Fitting a minibinder to a Uma2 family endonuclease

The target was a Uma2 family endonuclease from Acidobacteriota, possibly a single domain of it.

Target sequence: MATEVLTNYSEITSQLPAGSDIFLRGQTWEDYEEIIESVGEASGLRISFDGRNVKIMTLSTKHEKYVRFIEMIITTLSLKIRKRILHFGSATMKSSRQERGSEPDCCFYVQNAELVADKDTIDFSRDVPPDIVVEIDIHHSSTEKFEIYSKLRVPEFWLYDGERLRIYRFESETYVAVKKSVALPILSDDVLTDFLNRLQNSDQFEILLKFENWLDSQN

Starting binder sequence: QTFVSINFNLNDPEERKEFVKKLIEVLSKRMDVFIEALRDLPGGEREKERYLLKKISELGKMINELRAQ

Nothing here was measured: the structures were predicted, and every effect on binding was a judgment computed from the modelled interface.

We began with E65L, in the binder's second helix. The starting design could not be placed reliably on the target, so E65 had no known partners. Predicted affinity was essentially unchanged, and the starting design remained the running best. The leucine did lie against target Y9, but that nonpolar contact apparently was not enough to matter.

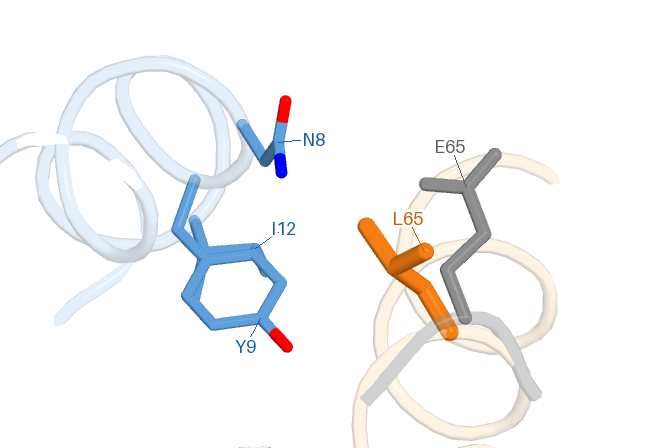
Binder substitution E65L beside target N8, Y9 and I12, with the old side chain gray, the new one orange and target residues blue. Dashes in these pictures mark polar contacts in a single prediction; only those that persist from model to model count as bonds in the text.

Trial 2 made L23I in the first helix, where the leucine likewise had no contacts we could trust. This was predicted to improve binding, and it became the running best. The isoleucine rested on target I12. Moving the side chain's branch closer to the backbone may have given a better fit against that hydrophobic spot on the target's helix.

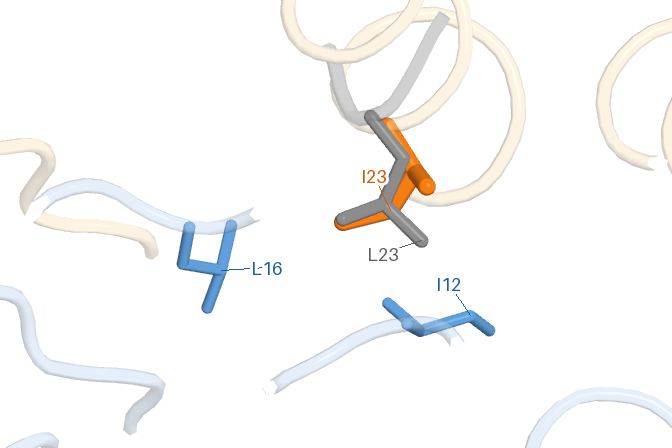
Binder substitution L23I with target I12 and L16.

Trial 3 was R30Y, farther along the same helix, where the arginine hydrogen-bonded to target Q15. Predicted affinity was much lower, and the substitution was dropped. The variant had no dependable binding mode. Perhaps the design, as it then stood, relied on that hydrogen bond to hold its helix in place.

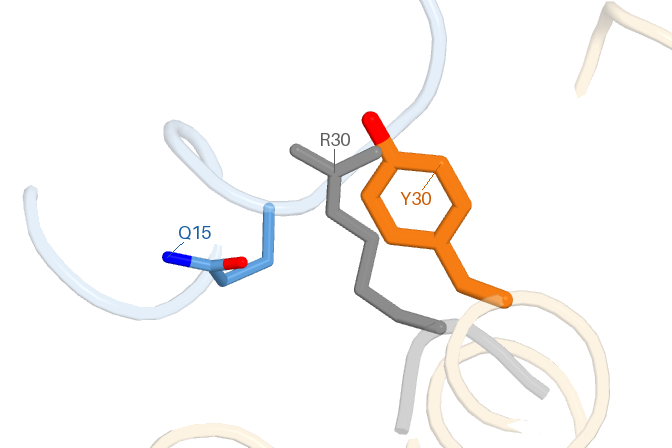
Binder substitution R30Y with target Q15.

Trial 4 combined V4Q and I6L in the binder's strand. V4 touched target P17, and its backbone hydrogen-bonded to target S20 and D21. I6 paired backbone to backbone with target D21 and F23 and leaned on target I22. The pair left predicted binding about where it was and was not kept. All those contacts survived, probably because strand pairing uses main-chain atoms and leucine offers much the same nonpolar bulk as isoleucine.

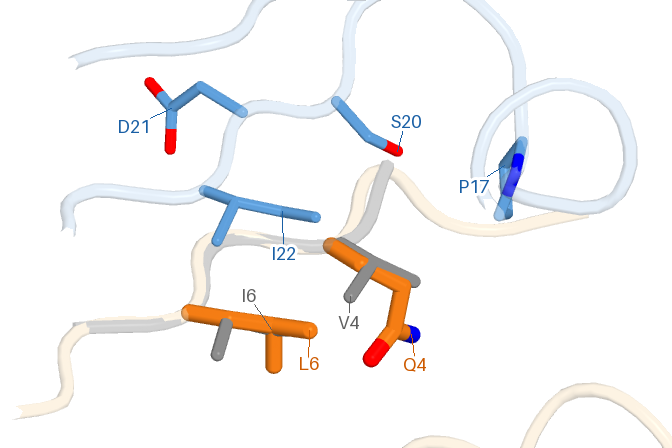
Binder substitutions V4Q and I6L with target P17, S20, D21 and I22.

In trial 5 we came to F8H. The phenylalanine continued the strand pairing, with backbone hydrogen bonds to target F23 and R25. The change was predicted to impair binding and was discarded. The binder's placement became uncertain. Histidine has the same backbone, so the likely trouble was its smaller, more polar ring.

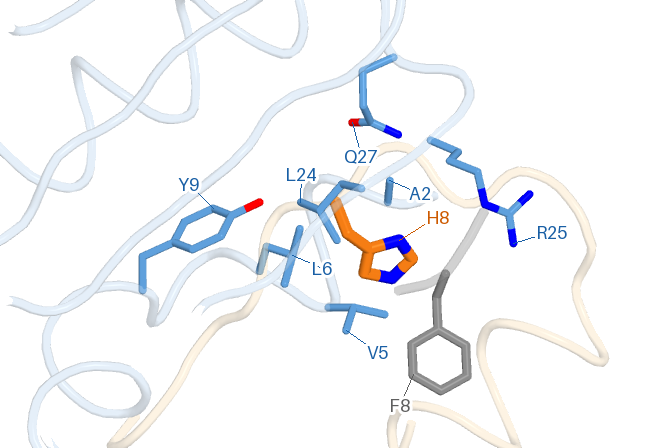
Binder substitution F8H, laid onto the earlier design's pose, with target A2, V5, L6, Y9, L24, R25 and Q27.

Trial 6, I23M, replaced the isoleucine that sat on target I12. Predicted affinity held about level, and isoleucine stayed. Methionine reached target L16 as well as I12, while binder F19 picked up target Y9 and binder L66 picked up target I12. The flexible side chain seemed to fit, but broader contact brought no clear advantage.

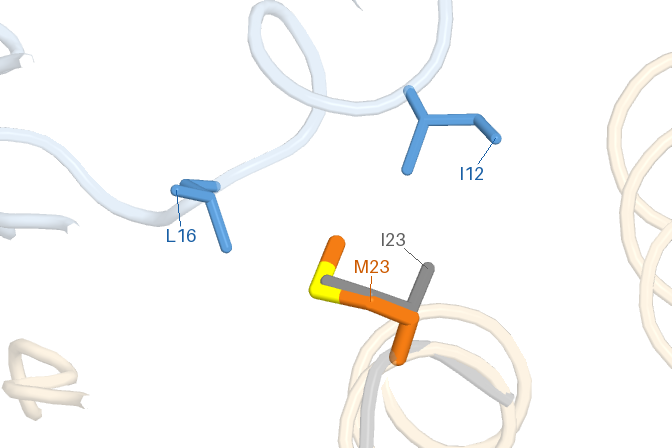
Binder substitution I23M with target I12 and L16.

Trial 7 was F8Y, at the phenylalanine whose backbone paired with target F23 and R25. Predicted affinity was higher, and tyrosine entered the running best. The pairing persisted, and binder L66 now touched target I12. Tyrosine preserved the six-membered ring that histidine lacked, but its own contacts did not explain the gain.

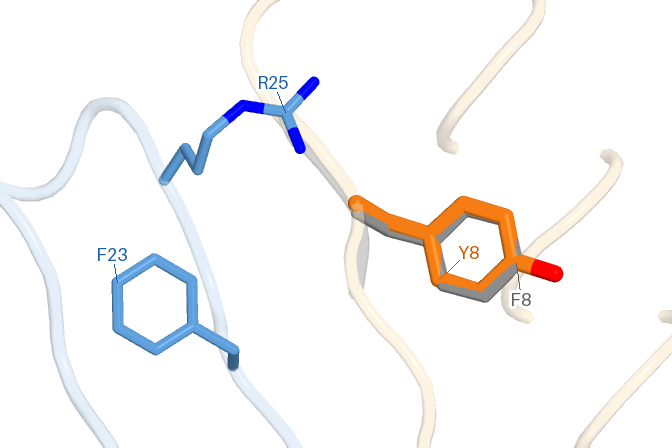
Binder substitution F8Y with target F23 and R25.

Trial 8 brought F3P to the loop just before the strand, where the phenylalanine lay against target G19. The substitution was predicted to improve binding and was carried forward. Proline still touched G19, and the contact with target P17 passed from binder V4 to binder Q1. A large ring was evidently unnecessary here, and proline's restricted backbone may have steadied the entry into the strand.

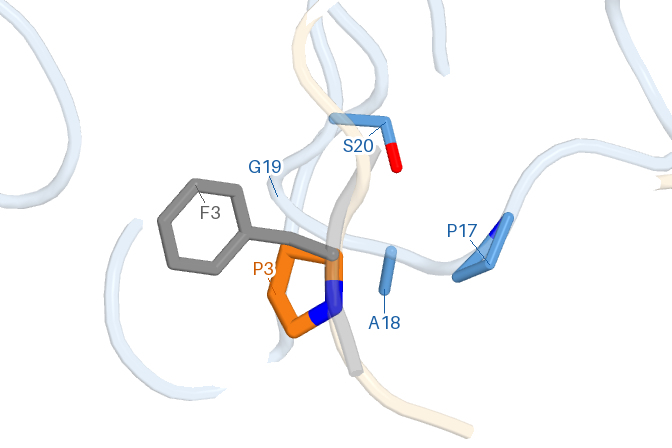
Binder substitution F3P with target P17, A18, G19 and S20.

Trial 9 paired E15D with V26W, both in the first helix. E15 formed a salt bridge with target R25, and V26 met target L16. Together they lowered predicted affinity, and neither was kept. Aspartate retained the salt bridge and tryptophan the L16 contact. Binder I23 settled more firmly on target I12, but binder M62 lost target Q15. The shorter acid or the bulkier ring might have shifted the helices; this trial could not tell us which.

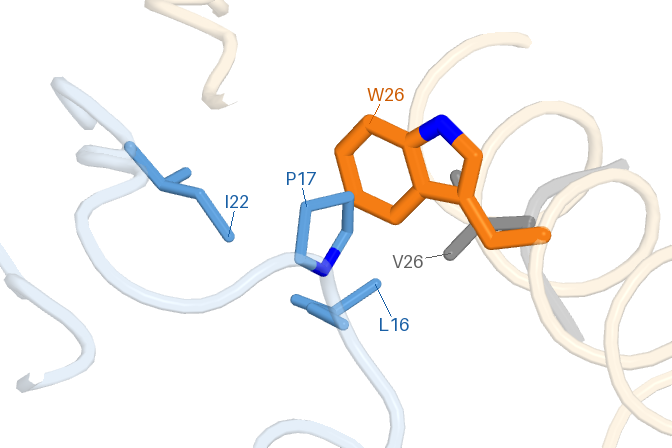
Binder substitution V26W with target L16, P17 and I22.

Trial 10 changed only the glutamate that paired with target R25, making E15L. This was predicted to impair binding severely, and the running best stood. Leucine found no stable partner on the target, and the binder docked differently. A neutral side chain cannot form a salt bridge, so that charge pair probably helped set the binder's orientation.

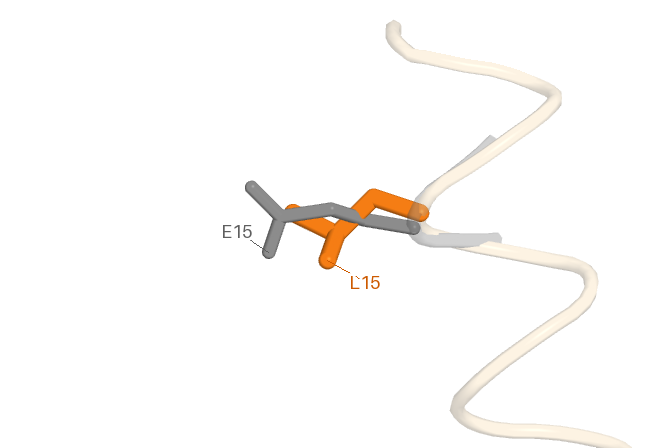
Binder substitution E15L, with the old binder laid onto the new pose and no target residue near enough to draw.

Trial 11 put I23F together with R30H. At this point I23 only grazed target I12, while R30 both hydrogen-bonded to and lay against target Q15. Predicted affinity fell steeply, and both were set aside. No reliable complex emerged. A rigid ring at 23 may have crowded the target's helix, or histidine may have been too short to replace arginine, but the two effects could not be separated.

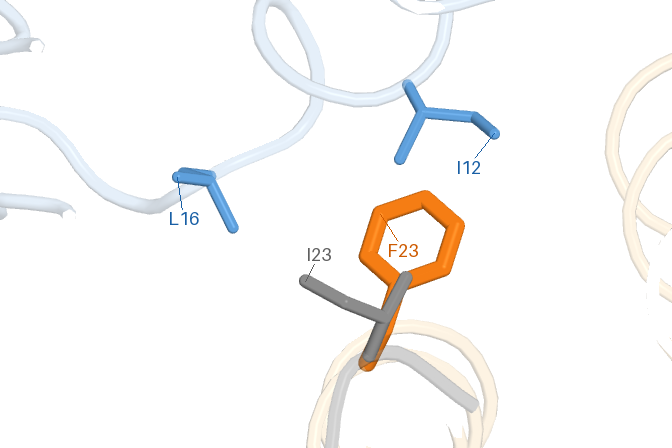
Binder substitution I23F, laid onto the earlier design's pose, with target I12 and L16.

Trial 12 was N7D, in the strand. The asparagine touched target F23 and hydrogen-bonded to target R25. Predicted affinity was lower, so asparagine remained. Aspartate kept the F23 contact and turned the hydrogen bond into a salt bridge, which on paper looks attractive. But binder E15 already paired with R25, and a second negative charge next to an aromatic ring may have cost more in lost hydration than it returned.

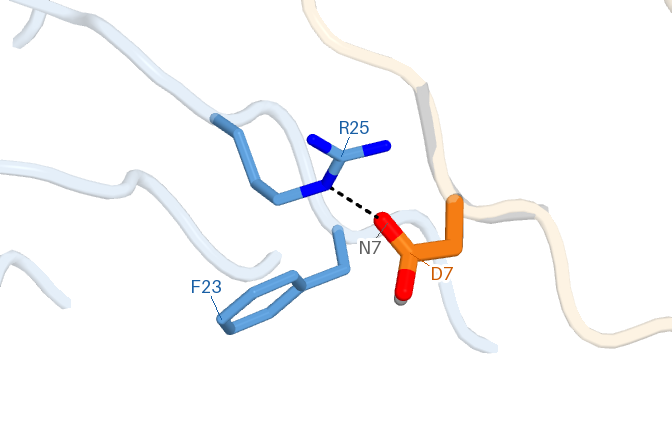
Binder substitution N7D with target F23 and R25.

In trial 13, I6S replaced the isoleucine that paired with target D21 and F23 and packed against target I22. The model predicted a large loss of binding, and the serine was rejected. The backbone hydrogen bonds remained, but the I22 contact vanished. Binder F19 also lost target L24, and binder Q69 lost its hydrogen bond to the backbone of target V5. Since leucine had been tolerated in trial 4, this position probably needed hydrophobic bulk, perhaps also to support the binder's own core.

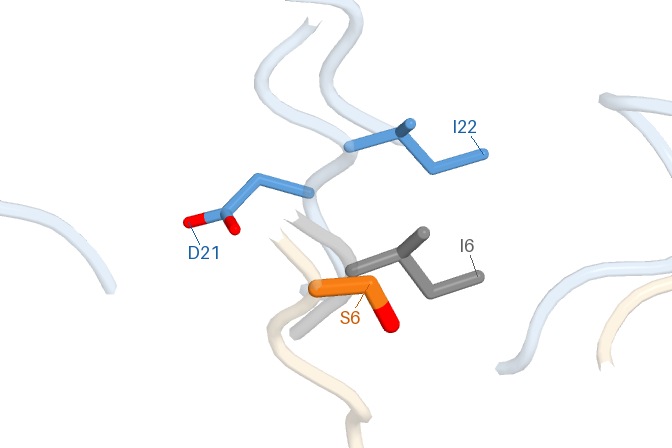
Binder substitution I6S with target D21 and I22.

Trial 14 made L10P in the loop after the strand, where leucine touched target A2 and L24. It was predicted to improve binding and joined the running best. Proline kept L24 and met target Q27 in place of A2. Binder Y8 gained a hydrogen bond to target Y9 and contact with target L24. Binder F19 traded target V5 and L6 for target I12, and binder I6 left target I22. A stiffer loop may have reseated the binder, with gains that outweighed those losses.

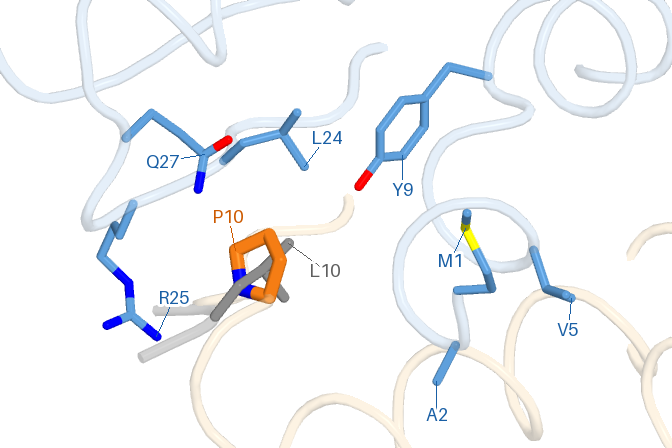
Binder substitution L10P with target M1, A2, V5, Y9, L24, R25 and Q27.

Trial 15 combined Y8F and R30Y. Y8 hydrogen-bonded to target Y9, touched target L24 and paired with the backbone of target F23 and R25, while R30 hydrogen-bonded to and rested on target Q15. Predicted affinity was higher, and both were kept. F8 preserved the pairing and nestled among target Y9, I22 and L24. Y30 lay on target L16 and P17, and binder P10 gained target Y9. Both positions had traded a hydrogen bond for nonpolar packing, though neither could be credited alone. Notice that this design differed from the poorly rated variant of trial 3 only by the prolines at 3 and 10. The value of a tyrosine at 30 thus seemed to depend on the rest of the binder.

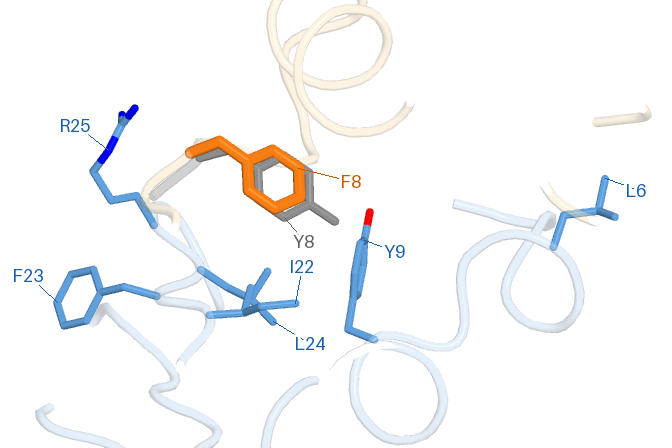
Binder substitution Y8F with target L6, Y9, I22, F23, L24 and R25.

That design was the best overall. It carried F3P, L10P, L23I and R30Y, with position 8 back at its original phenylalanine. Its interface was modelled with confidence, and its predicted binding was far better than at the start.

Final binder sequence: QTPVSINFNPNDPEERKEFVKKIIEVLSKYMDVFIEALRDLPGGEREKERYLLKKISELGKMINELRAQ

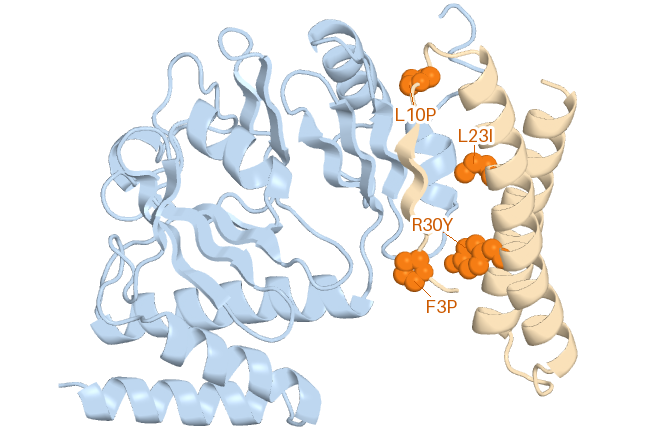
The whole final complex, with the target pale blue, the binder pale orange and side chains that differ from the start as orange spheres.

So what did this target want? The predictions favored a binder strand, positions 4 to 8, paired along the target's strand from D21 to R25. They favored a branched hydrophobic side chain at 6, a neutral asparagine at 7, phenylalanine or tyrosine at 8, and prolines flanking the strand at 3 and 10. At 15 they favored a glutamate to meet target R25.

Beside the strand, the predictions favored nonpolar cover for target Y9, I12, L16, P17, I22 and L24, supplied largely by binder F8, P10, F19, I23 and Y30. Methionine served about as well as isoleucine at 23. The second helix added K55, L59 and M62 around target Q15, though those positions were never varied. The predictions argued against serine at 6, aspartate at 7, histidine at 8, removing the charge at 15, and replacing the arginine at 30 before the prolines were in place.